The target was the sulfurtransferase complex subunit TusB.

Target sequence: MSTLHIINQSPFGSTSLEQCLSVCLDGDSILFTQDGVLVLQNQAALAALKVDYYVLTEDAQARGLEQALSKSEAKAAGYDDFVMLVCSHKNSVTWS

Starting nanobody, numbered sequentially along the chain: EVQLVESGGGLVQAGGSLRLSCVASGIISGINAMAWYRQPPGNERDWVATIARGRTYYADSVKGRFTVSRDNAKNTLYLQMNSLEPEDTATYYCWDVFNEIWGQGTLVTVSS

Predicted starting complex, target first:
Amino acid sequence: MSTLHIINQSPFGSTSLEQCLSVCLDGDSILFTQDGVLVLQNQAALAALKVDYYVLTEDAQARGLEQALSKSEAKAAGYDDFVMLVCSHKNSVTWS
Amino acid sequence: EVQLVESGGGLVQAGGSLRLSCVASGIISGINAMAWYRQPPGNERDWVATIARGRTYYADSVKGRFTVSRDNAKNTLYLQMNSLEPEDTATYYCWDVFNEIWGQGTLVTVSS
Repeated sequence: MSTLHIINQSPFGSTSLEQCLSVCLDGDSILFTQDGVLVLQNQAALAALKVDYYVLTEDAQARGLEQALSKSEAKAAGYDDFVMLVCSHKNSVTWS
Repeated sequence: EVQLVESGGGLVQAGGSLRLSCVASGIISGINAMAWYRQPPGNERDWVATIARGRTYYADSVKGRFTVSRDNAKNTLYLQMNSLEPEDTATYYCWDVFNEIWGQGTLVTVSS
């Protein structure tokens, strides 16, 4: 059973990531979208991630985070990658 | 703001067919990727089908029985469900992938 966790809230103003990590299982993936891409500026949060994680490139670009993304261990995901993530997981949960 | 409204659910006998509709309202359509999910009673939502830029994708459990399509002029997503089985009983949701917006769901009950 695999879940795609979509986090669209900033780690600086929300506990969504902490809540997500409390239920995240082996084989799950995390996709950061919208303000969730601000995780790229929180190294402690990134270091805590034990599952594959992706950052939506359009949202990172919109927030001036292209360099942060390229320097991170995050997998960059375009819209086509977002679609494939949806199709490759059994379900999806959005943490808003 | 985009809102999604599903319809077309109901009670049907095993082997029967239903067509679900999902109408997007609010902001004018640029629907690029839409998906159907279903939540069986007492279980998590499961992915069913996706349509994106003219390509369609299906969960193995529904391949060959379900068809996703859309009518961009009507801003409507369809799910044609054929050869229905009791295991298809669920609340069906449409989902706007890129806007991350869910509809309220429509119940499909398949009796044996």

All structures and binding outcomes below were computed predictions, not measurements.

## Round 1: Ala52Met

Ala52Met lengthened a small CDR2 side chain that lay against target Val83. Predicted binding was greatly reduced relative to the starting design, which remained the reference. The variant could not be placed reliably on the target. A plausible reason was that methionine needed more room than this spot beside the target helix allowed.

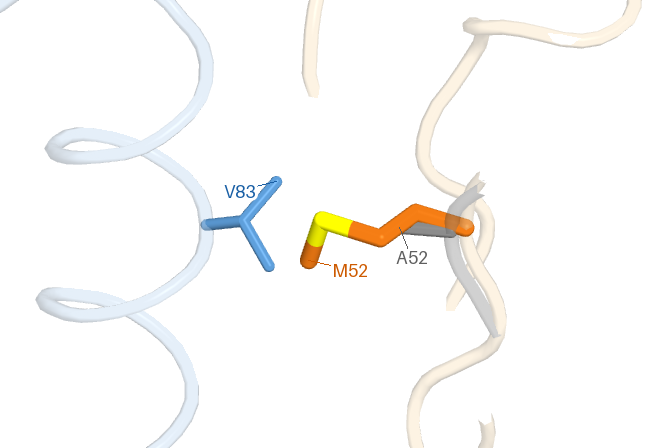
Ala52Met near target Val83, with the variant overlaid on the reference pose (old side chain gray, new side chain orange, target residues blue). Dashes in these pictures mark polar contacts in a single prediction; some don't hold up in repeat predictions, and the text doesn't count them.

## Round 2: Asn32Asp and Glu100Asp

Asn32Asp altered a CDR1 residue with no persistent target contact, and Glu100Asp shortened a CDR3 residue that hydrogen-bonded to target Asn8 and Thr33. Together they sharply reduced predicted binding. No dependable binding mode emerged, so the effect of the added charge could not be separated from that of the shorter reach.

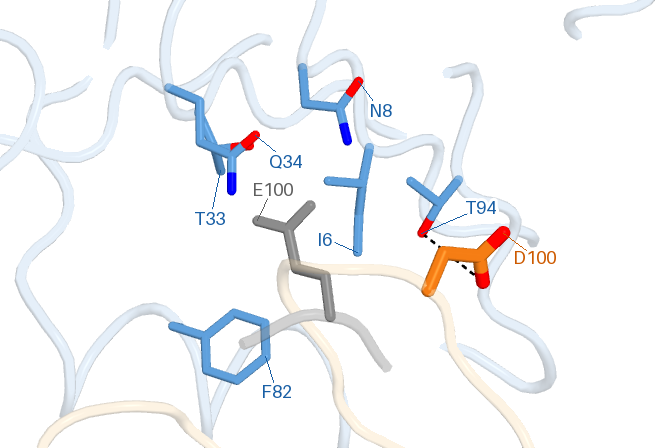
Glu100Asp with target Ile6, Asn8, Thr33, Gln34, Phe82 and Thr94.

## Round 3: Val97Leu and Phe98Tyr

Val97Leu and Phe98Tyr changed adjacent CDR3 residues. The valine had touched target Phe82, and the phenylalanine had covered target Tyr79, Phe82 and Val83. Predicted binding improved, and this variant became the reference.

Leu97 now met target Val83 and Val86, Tyr98 retained target Tyr79, and binder Trp95 gained contact with target Phe82. The longer leucine may have suited the nonpolar helix face, although neither edit was tested alone.

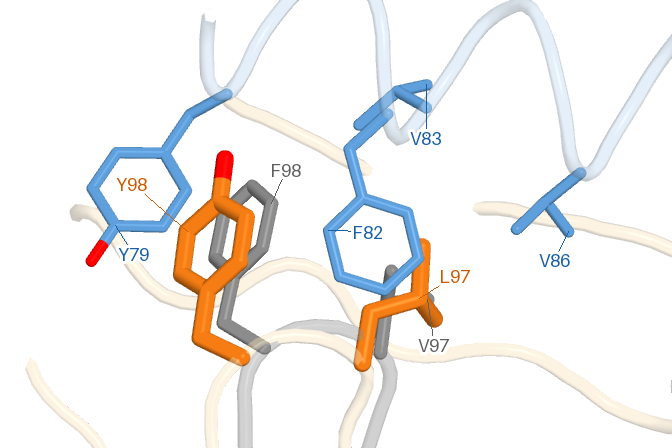
Phe98Tyr and Val97Leu with target Tyr79, Phe82, Val83 and Val86.

## Round 4: Ala33Gly

In CDR1, Ala33Gly removed a methyl group that only grazed target Val83. The edit reduced predicted binding and was not kept. Gly33 made no lasting contact, while binder Leu97 left target Val86 for target Tyr79 and Phe82. In this sequence background, the alanine may have helped to position the neighboring CDR3 loop.

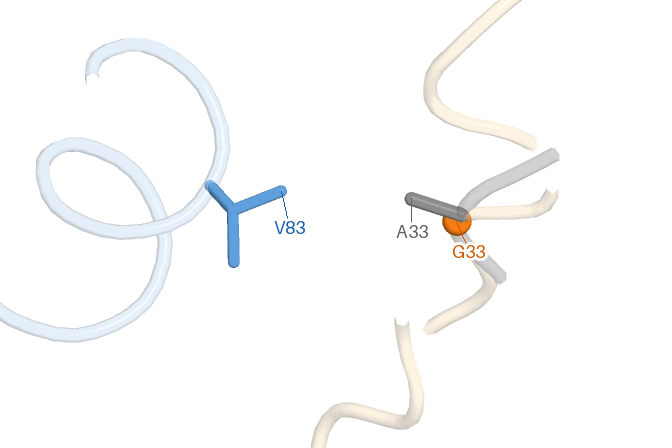
Ala33Gly beside target Val83.

## Round 5: Tyr57Gly

Tyr57Gly deleted a CDR2 side chain that rested on target Val83, Met84 and Cys87. A large reduction in predicted binding followed, and the model found no convincing arrangement of the complex. The aromatic ring probably supplied important cover for this hydrophobic stretch of helix, and glycine may also have loosened the binder's backbone.

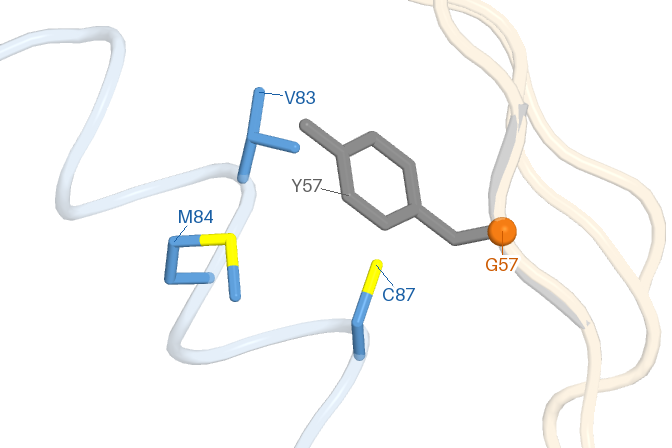
Tyr57Gly overlaid on the reference pose, with target Val83, Met84 and Cys87.

## Round 6: Glu100Leu

Glu100Leu put a nonpolar side chain in place of the CDR3 glutamate that hydrogen-bonded to target Asn8 and Thr33 and leaned on the latter. Predicted binding was improved, and the edit was carried forward.

Leu100 settled against target Ile6, Asn8 and Thr94. Elsewhere, binder Arg45 formed hydrogen bonds to target Asn91 and the backbone of target Ser92, and binder Tyr98 reached target Phe82. The glutamate's hydrogen bonds may not have repaid the cost of drawing its charge out of water, though the contacts gained elsewhere could also have contributed.

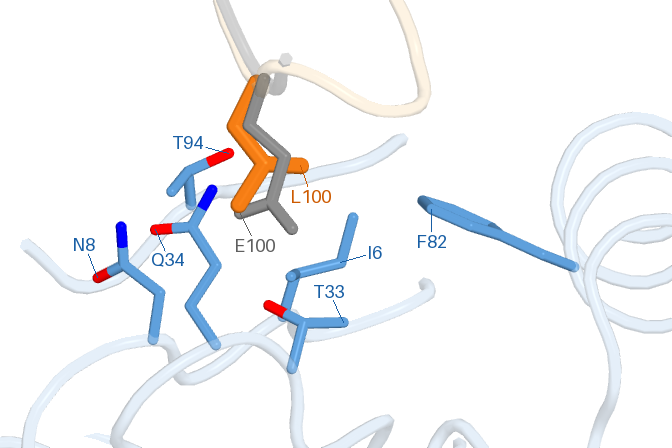
Glu100Leu with target Ile6, Asn8, Thr33, Gln34, Phe82 and Thr94.

## Round 7: Arg53Lys

Arg53Lys exchanged the basic CDR2 residue that formed a salt bridge with target Asp80. Predicted binding was essentially unchanged, and the reference kept arginine. Lys53 made the same salt bridge, suggesting that positive charge mattered more here than the shape of the group carrying it.

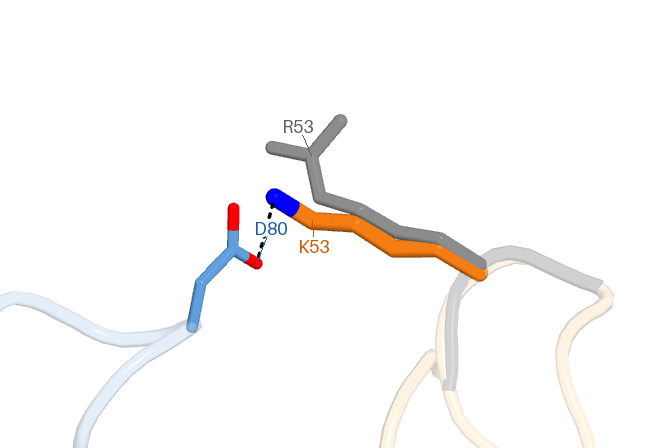
Arg53Lys beside target Asp80.

## Round 8: Ala33Gly, Trp95Thr and Leu100Asp

Ala33Gly was combined with the CDR3 edits Trp95Thr and Leu100Asp. The alanine had brushed target Val83, the tryptophan had contacted target Ile6, Phe82, Val86 and Ser92, and the leucine had touched target Ile6, Asn8 and Thr94. The combination improved predicted binding, and all three edits entered the reference.

Neither Gly33 nor Thr95 held a stable contact, but Asp100 lay against target Thr94 and Ser96 and hydrogen-bonded to the serine. Binder Ile31, Asn32 and Glu44 picked up target Tyr79, Phe82 and Met1, respectively. Binder Leu97 gave up target Val83, and binder Tyr98 left target Tyr79. Removing the bulky tryptophan may have let CDR1 and CDR3 settle differently, but no single edit could be credited. Ala33Gly had been unfavorable alone, so its effect was either outweighed or altered by the new context.

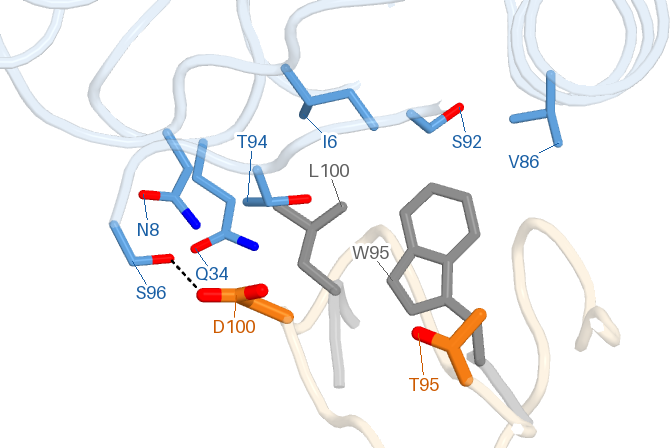
Leu100Asp and Trp95Thr with target Ile6, Asn8, Gln34, Val86, Ser92, Thr94 and Ser96.

## Round 9: Ile31Leu, Asn32Asp and Tyr98Phe

Ile31Leu and Asn32Asp changed the CDR1 residues touching target Tyr79 and Phe82, respectively, while Tyr98Phe removed a CDR3 hydroxyl. The tyrosine by now sat among target Thr33, Gln34, Leu56, Asp59 and Phe82, with a hydrogen bond to Asp59 and a backbone hydrogen bond to Gln34. Predicted binding was strongly reduced.

Both edited CDR1 residues disengaged, and Phe98 moved to target Tyr79, Phe82 and Val83. Binder Leu97 lost target Ser92 and its backbone bond to target Thr94, and binder Asp100 no longer packed against target Ser96. The hydroxyl may have held CDR3 in place, although the CDR1 edits could have shared responsibility.

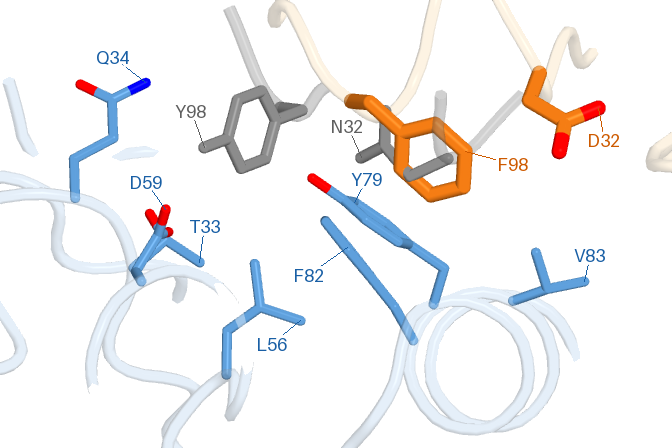
Tyr98Phe and Asn32Asp with target Thr33, Gln34, Leu56, Asp59, Tyr79, Phe82 and Val83.

## Round 10: Thr50Asn and Tyr98Asp

Thr50Asn replaced a CDR2 residue touching target Cys87, and Tyr98Asp replaced the ring lodged between target Thr33, Gln34, Leu56, Asp59 and Phe82. The pair left predicted binding much reduced, with no trustworthy model of the complex. Aspartate would have left the ring's space unfilled and might have been repelled by target Asp59. The contribution of Thr50Asn was unresolved.

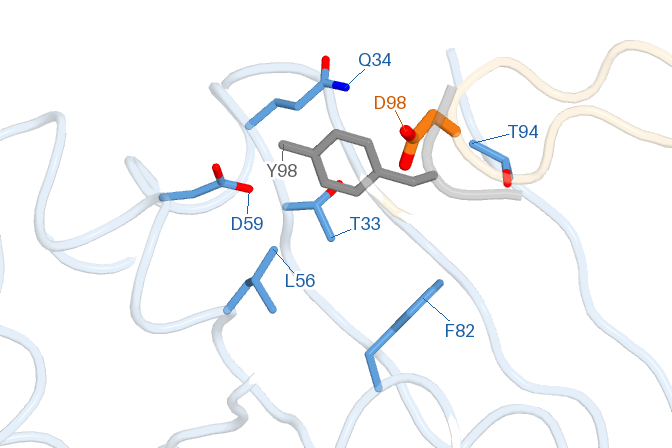
Tyr98Asp with target Thr33, Gln34, Leu56, Asp59, Phe82 and Thr94.

## Round 11: Leu97Val, Tyr98Leu and Asp100Gly

Leu97Val, Tyr98Leu and Asp100Gly each made a CDR3 side chain smaller. Leu97 had touched target Val86 and Ser92 and made a backbone hydrogen bond to target Thr94. Tyr98 had occupied its site by target Asp59, and Asp100 had engaged target Thr94 and Ser96. Predicted binding was greatly reduced.

The nanobody adopted a different pose, with Val97 on target Val83, Val86 and Cys87, Leu98 on target Tyr79, Phe82 and Val83, and Gly100 without a regular partner. Nonpolar contact with the helix apparently did not compensate for the lost polar anchors.

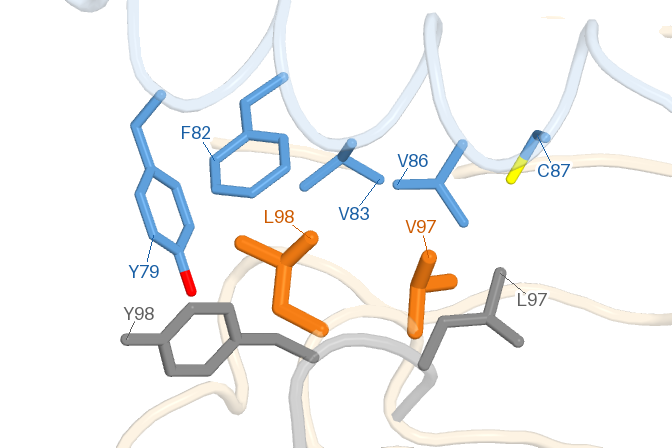
Tyr98Leu and Leu97Val with target Tyr79, Phe82, Val83, Val86 and Cys87, the reference binder overlaid on the new pose.

## Round 12: Tyr57Thr and Leu97Tyr

Tyr57Thr removed the CDR2 ring from target Val83, Met84 and Cys87, while Leu97Tyr enlarged the CDR3 residue next to target Val86, Ser92 and Thr94. The reduction in predicted binding was large, and the binder's placement became uncertain. Loss of helix cover would agree with round 5, but crowding by the new tyrosine was also possible.

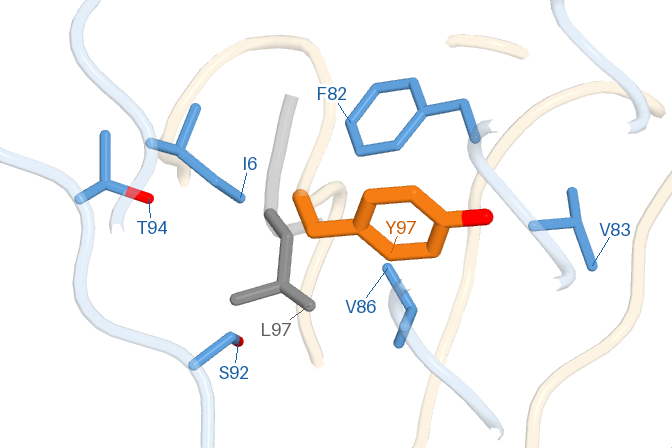
Leu97Tyr with target Ile6, Phe82, Val83, Val86, Ser92 and Thr94.

## Round 13: Thr50His

Thr50His introduced an imidazole ring at the CDR2 position that touched target Cys87. With this edit, predicted binding improved and the variant became the reference.

His50 lay against target Val83 and Val86, and binder Arg45 added packing with target Asn91. Binder Glu44, Ala52 and Tyr57 ceased to pack against target Met1, Val83 and Met84, respectively. The larger, flat side chain probably filled the space over the two valines well enough to offset those losses.

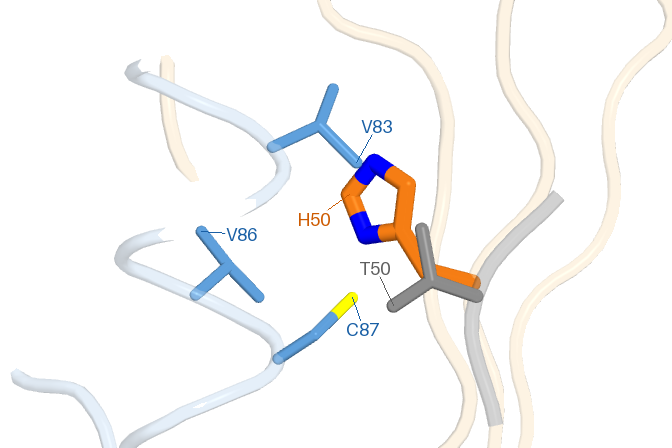
Thr50His with target Val83, Val86 and Cys87.

## Round 14: Ile31Val, Tyr98Leu and Asn99Asp

This round combined Ile31Val in CDR1 with Tyr98Leu and Asn99Asp in CDR3. The isoleucine had touched target Tyr79, the tyrosine had filled the site by target Leu56 and Asp59, and the asparagine had only skimmed target Gln34. Predicted binding was sharply reduced.

Val31 lost contact, while Asp99 hydrogen-bonded to target Gln34. Leu98 kept the backbone bond to that glutamine but packed only against target Tyr79 and Phe82. The new hydrogen bond seemingly could not make up for the vacated tyrosine site and the lost CDR1 contact.

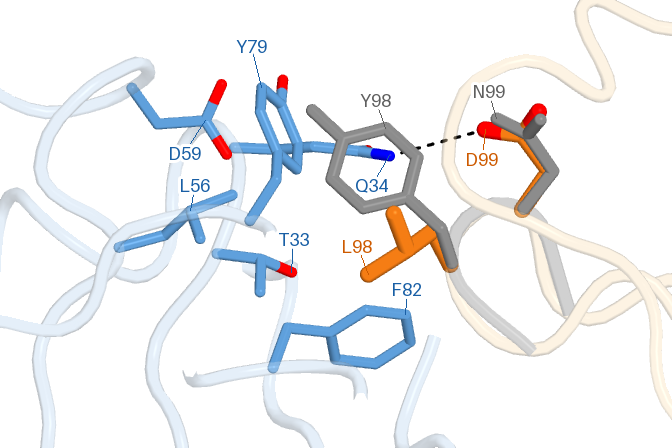
Tyr98Leu and Asn99Asp with target Thr33, Gln34, Leu56, Asp59, Tyr79 and Phe82.

## Round 15: Ile31Leu, Tyr98Asn and Asp100Met

Ile31Leu reshaped the residue on target Tyr79, while Tyr98Asn and Asp100Met replaced the side chains hydrogen-bonded to target Asp59 and Ser96, respectively. These edits greatly reduced predicted binding, and no credible pose was obtained. Asparagine likely lacked the reach of tyrosine, and methionine could not reproduce the polar bonding of aspartate, but their separate effects were unknown.

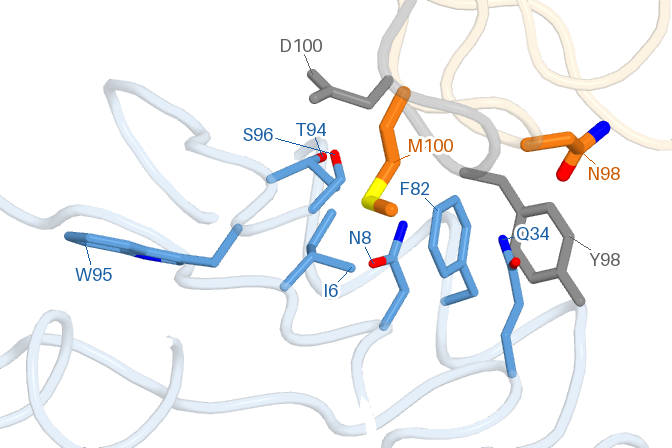
Tyr98Asn and Asp100Met overlaid on the reference pose, with target Ile6, Asn8, Gln34, Phe82, Thr94, Trp95 and Ser96.

## Round 16: Ile31Val and Asp100Ser

Ile31Val trimmed the side chain on target Tyr79, and Asp100Ser neutralized the one beside target Thr94 and Ser96. Predicted binding was reduced. Val31 still touched the target tyrosine, and Ser100 kept both the contact with target Thr94 and the hydrogen bond to target Ser96, losing only its packing against the latter. Smaller contact surfaces or the missing charge may have accounted for the difference.

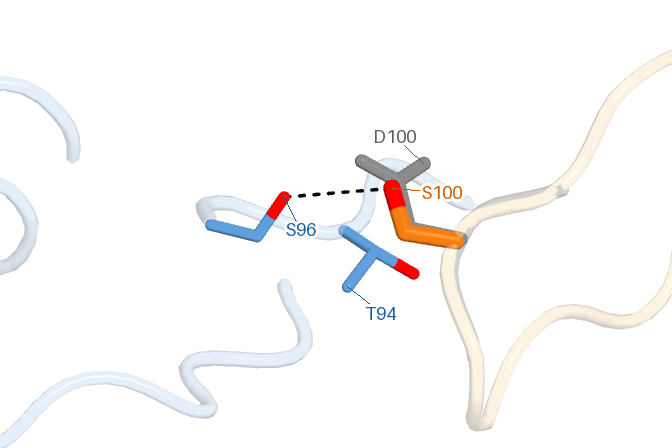
Asp100Ser with target Thr94 and Ser96.

## Round 17: Ile31Trp

Ile31Trp placed a large aromatic group at the CDR1 position contacting target Tyr79. The result was reduced predicted binding. Trp31 spread over target Tyr79, Phe82 and Val83, and binder Tyr57 regained target Met84, but binder Asn32 lost target Phe82. The contacts did not clearly explain the outcome, though the indole may have displaced its neighbor.

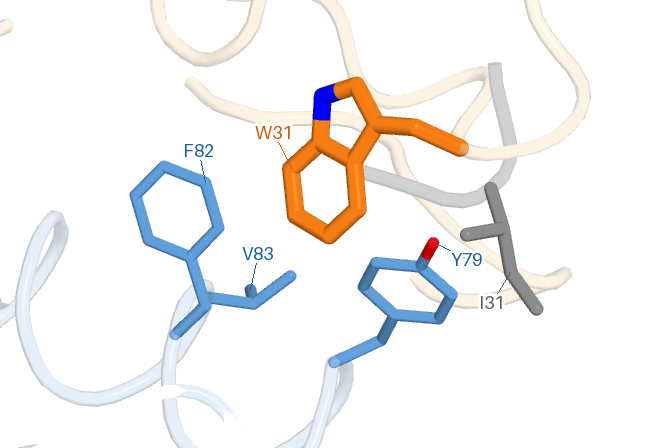
Ile31Trp with target Tyr79, Phe82 and Val83.

## Round 18: Ala52Trp and Tyr98Ile

Ala52Trp enlarged a CDR2 residue in marginal contact with target Val83, and Tyr98Ile replaced the CDR3 tyrosine bonded to target Gln34 and Asp59. Predicted binding was heavily reduced, and the complex had no well-defined geometry. Crowding at binder position 52, as inferred in round 1, and loss of the tyrosine's ring and hydroxyl were both plausible causes.

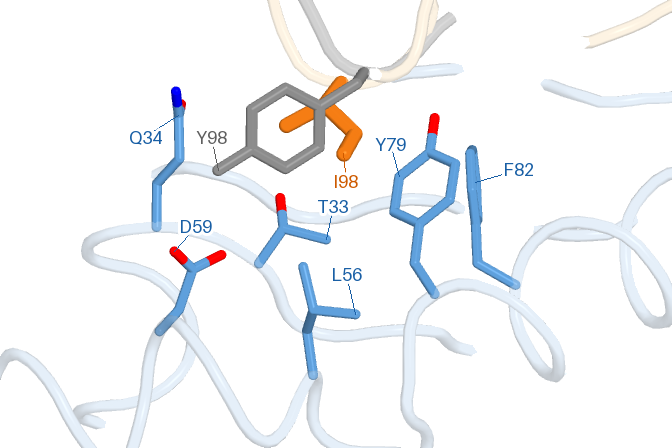
Tyr98Ile with target Thr33, Gln34, Leu56, Asp59, Tyr79 and Phe82.

## The resulting design

The best design was the reference established in round 13, which differed from the start by Ala33Gly, Thr50His, Trp95Thr, Val97Leu, Phe98Tyr and Glu100Asp. Its predicted binding was greatly improved over the starting nanobody, and its interface was modeled with confidence.

Final sequence: EVQLVESGGGLVQAGGSLRLSCVASGIISGINGMAWYRQPPGNERDWVAHIARGRTYYADSVKGRFTVSRDNAKNTLYLQMNSLEPEDTATYYCTDLYNDIWGQGTLVTVSS

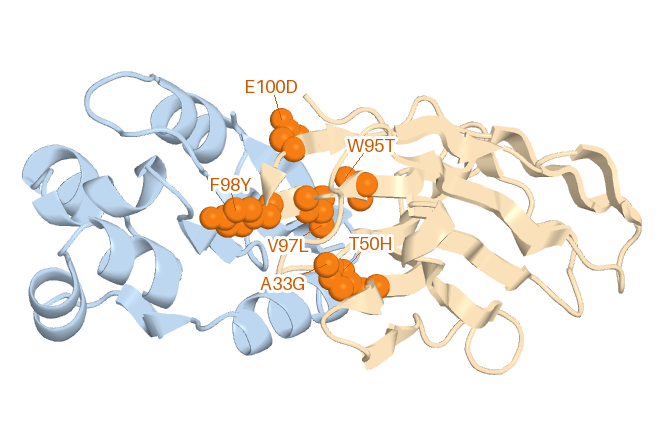
The whole final complex, with the target in pale blue, the binder in pale orange and the side chains that differ from the start as orange spheres.

The predictions favored a binder that covered the target helix from Tyr79 to Cys87 with well-fitted side chains: isoleucine at binder position 31, histidine at 50, a small residue at 52, an aromatic ring at 57 and leucine at 97. Either arginine or lysine at 53 paired with target Asp80. Binder framework residues Tyr37, Arg45, Asp46 and Trp47, which were never edited, added polar bonds to the target segment from Lys90 to Ser92.

In CDR3, the favored arrangement had tyrosine at 98, with its ring packed and its hydroxyl directed toward target Asp59, and aspartate at 100 reaching target Ser96. That aspartate was favored in the company of binder Gly33 and Thr95, so the three were best regarded as a set. The predictions disfavored bulky residues at binder positions 31 and 52 and removal of the ring at 57. They also went strongly against every variant that carried Asn32Asp or replaced Tyr98, although those edits were always accompanied by others.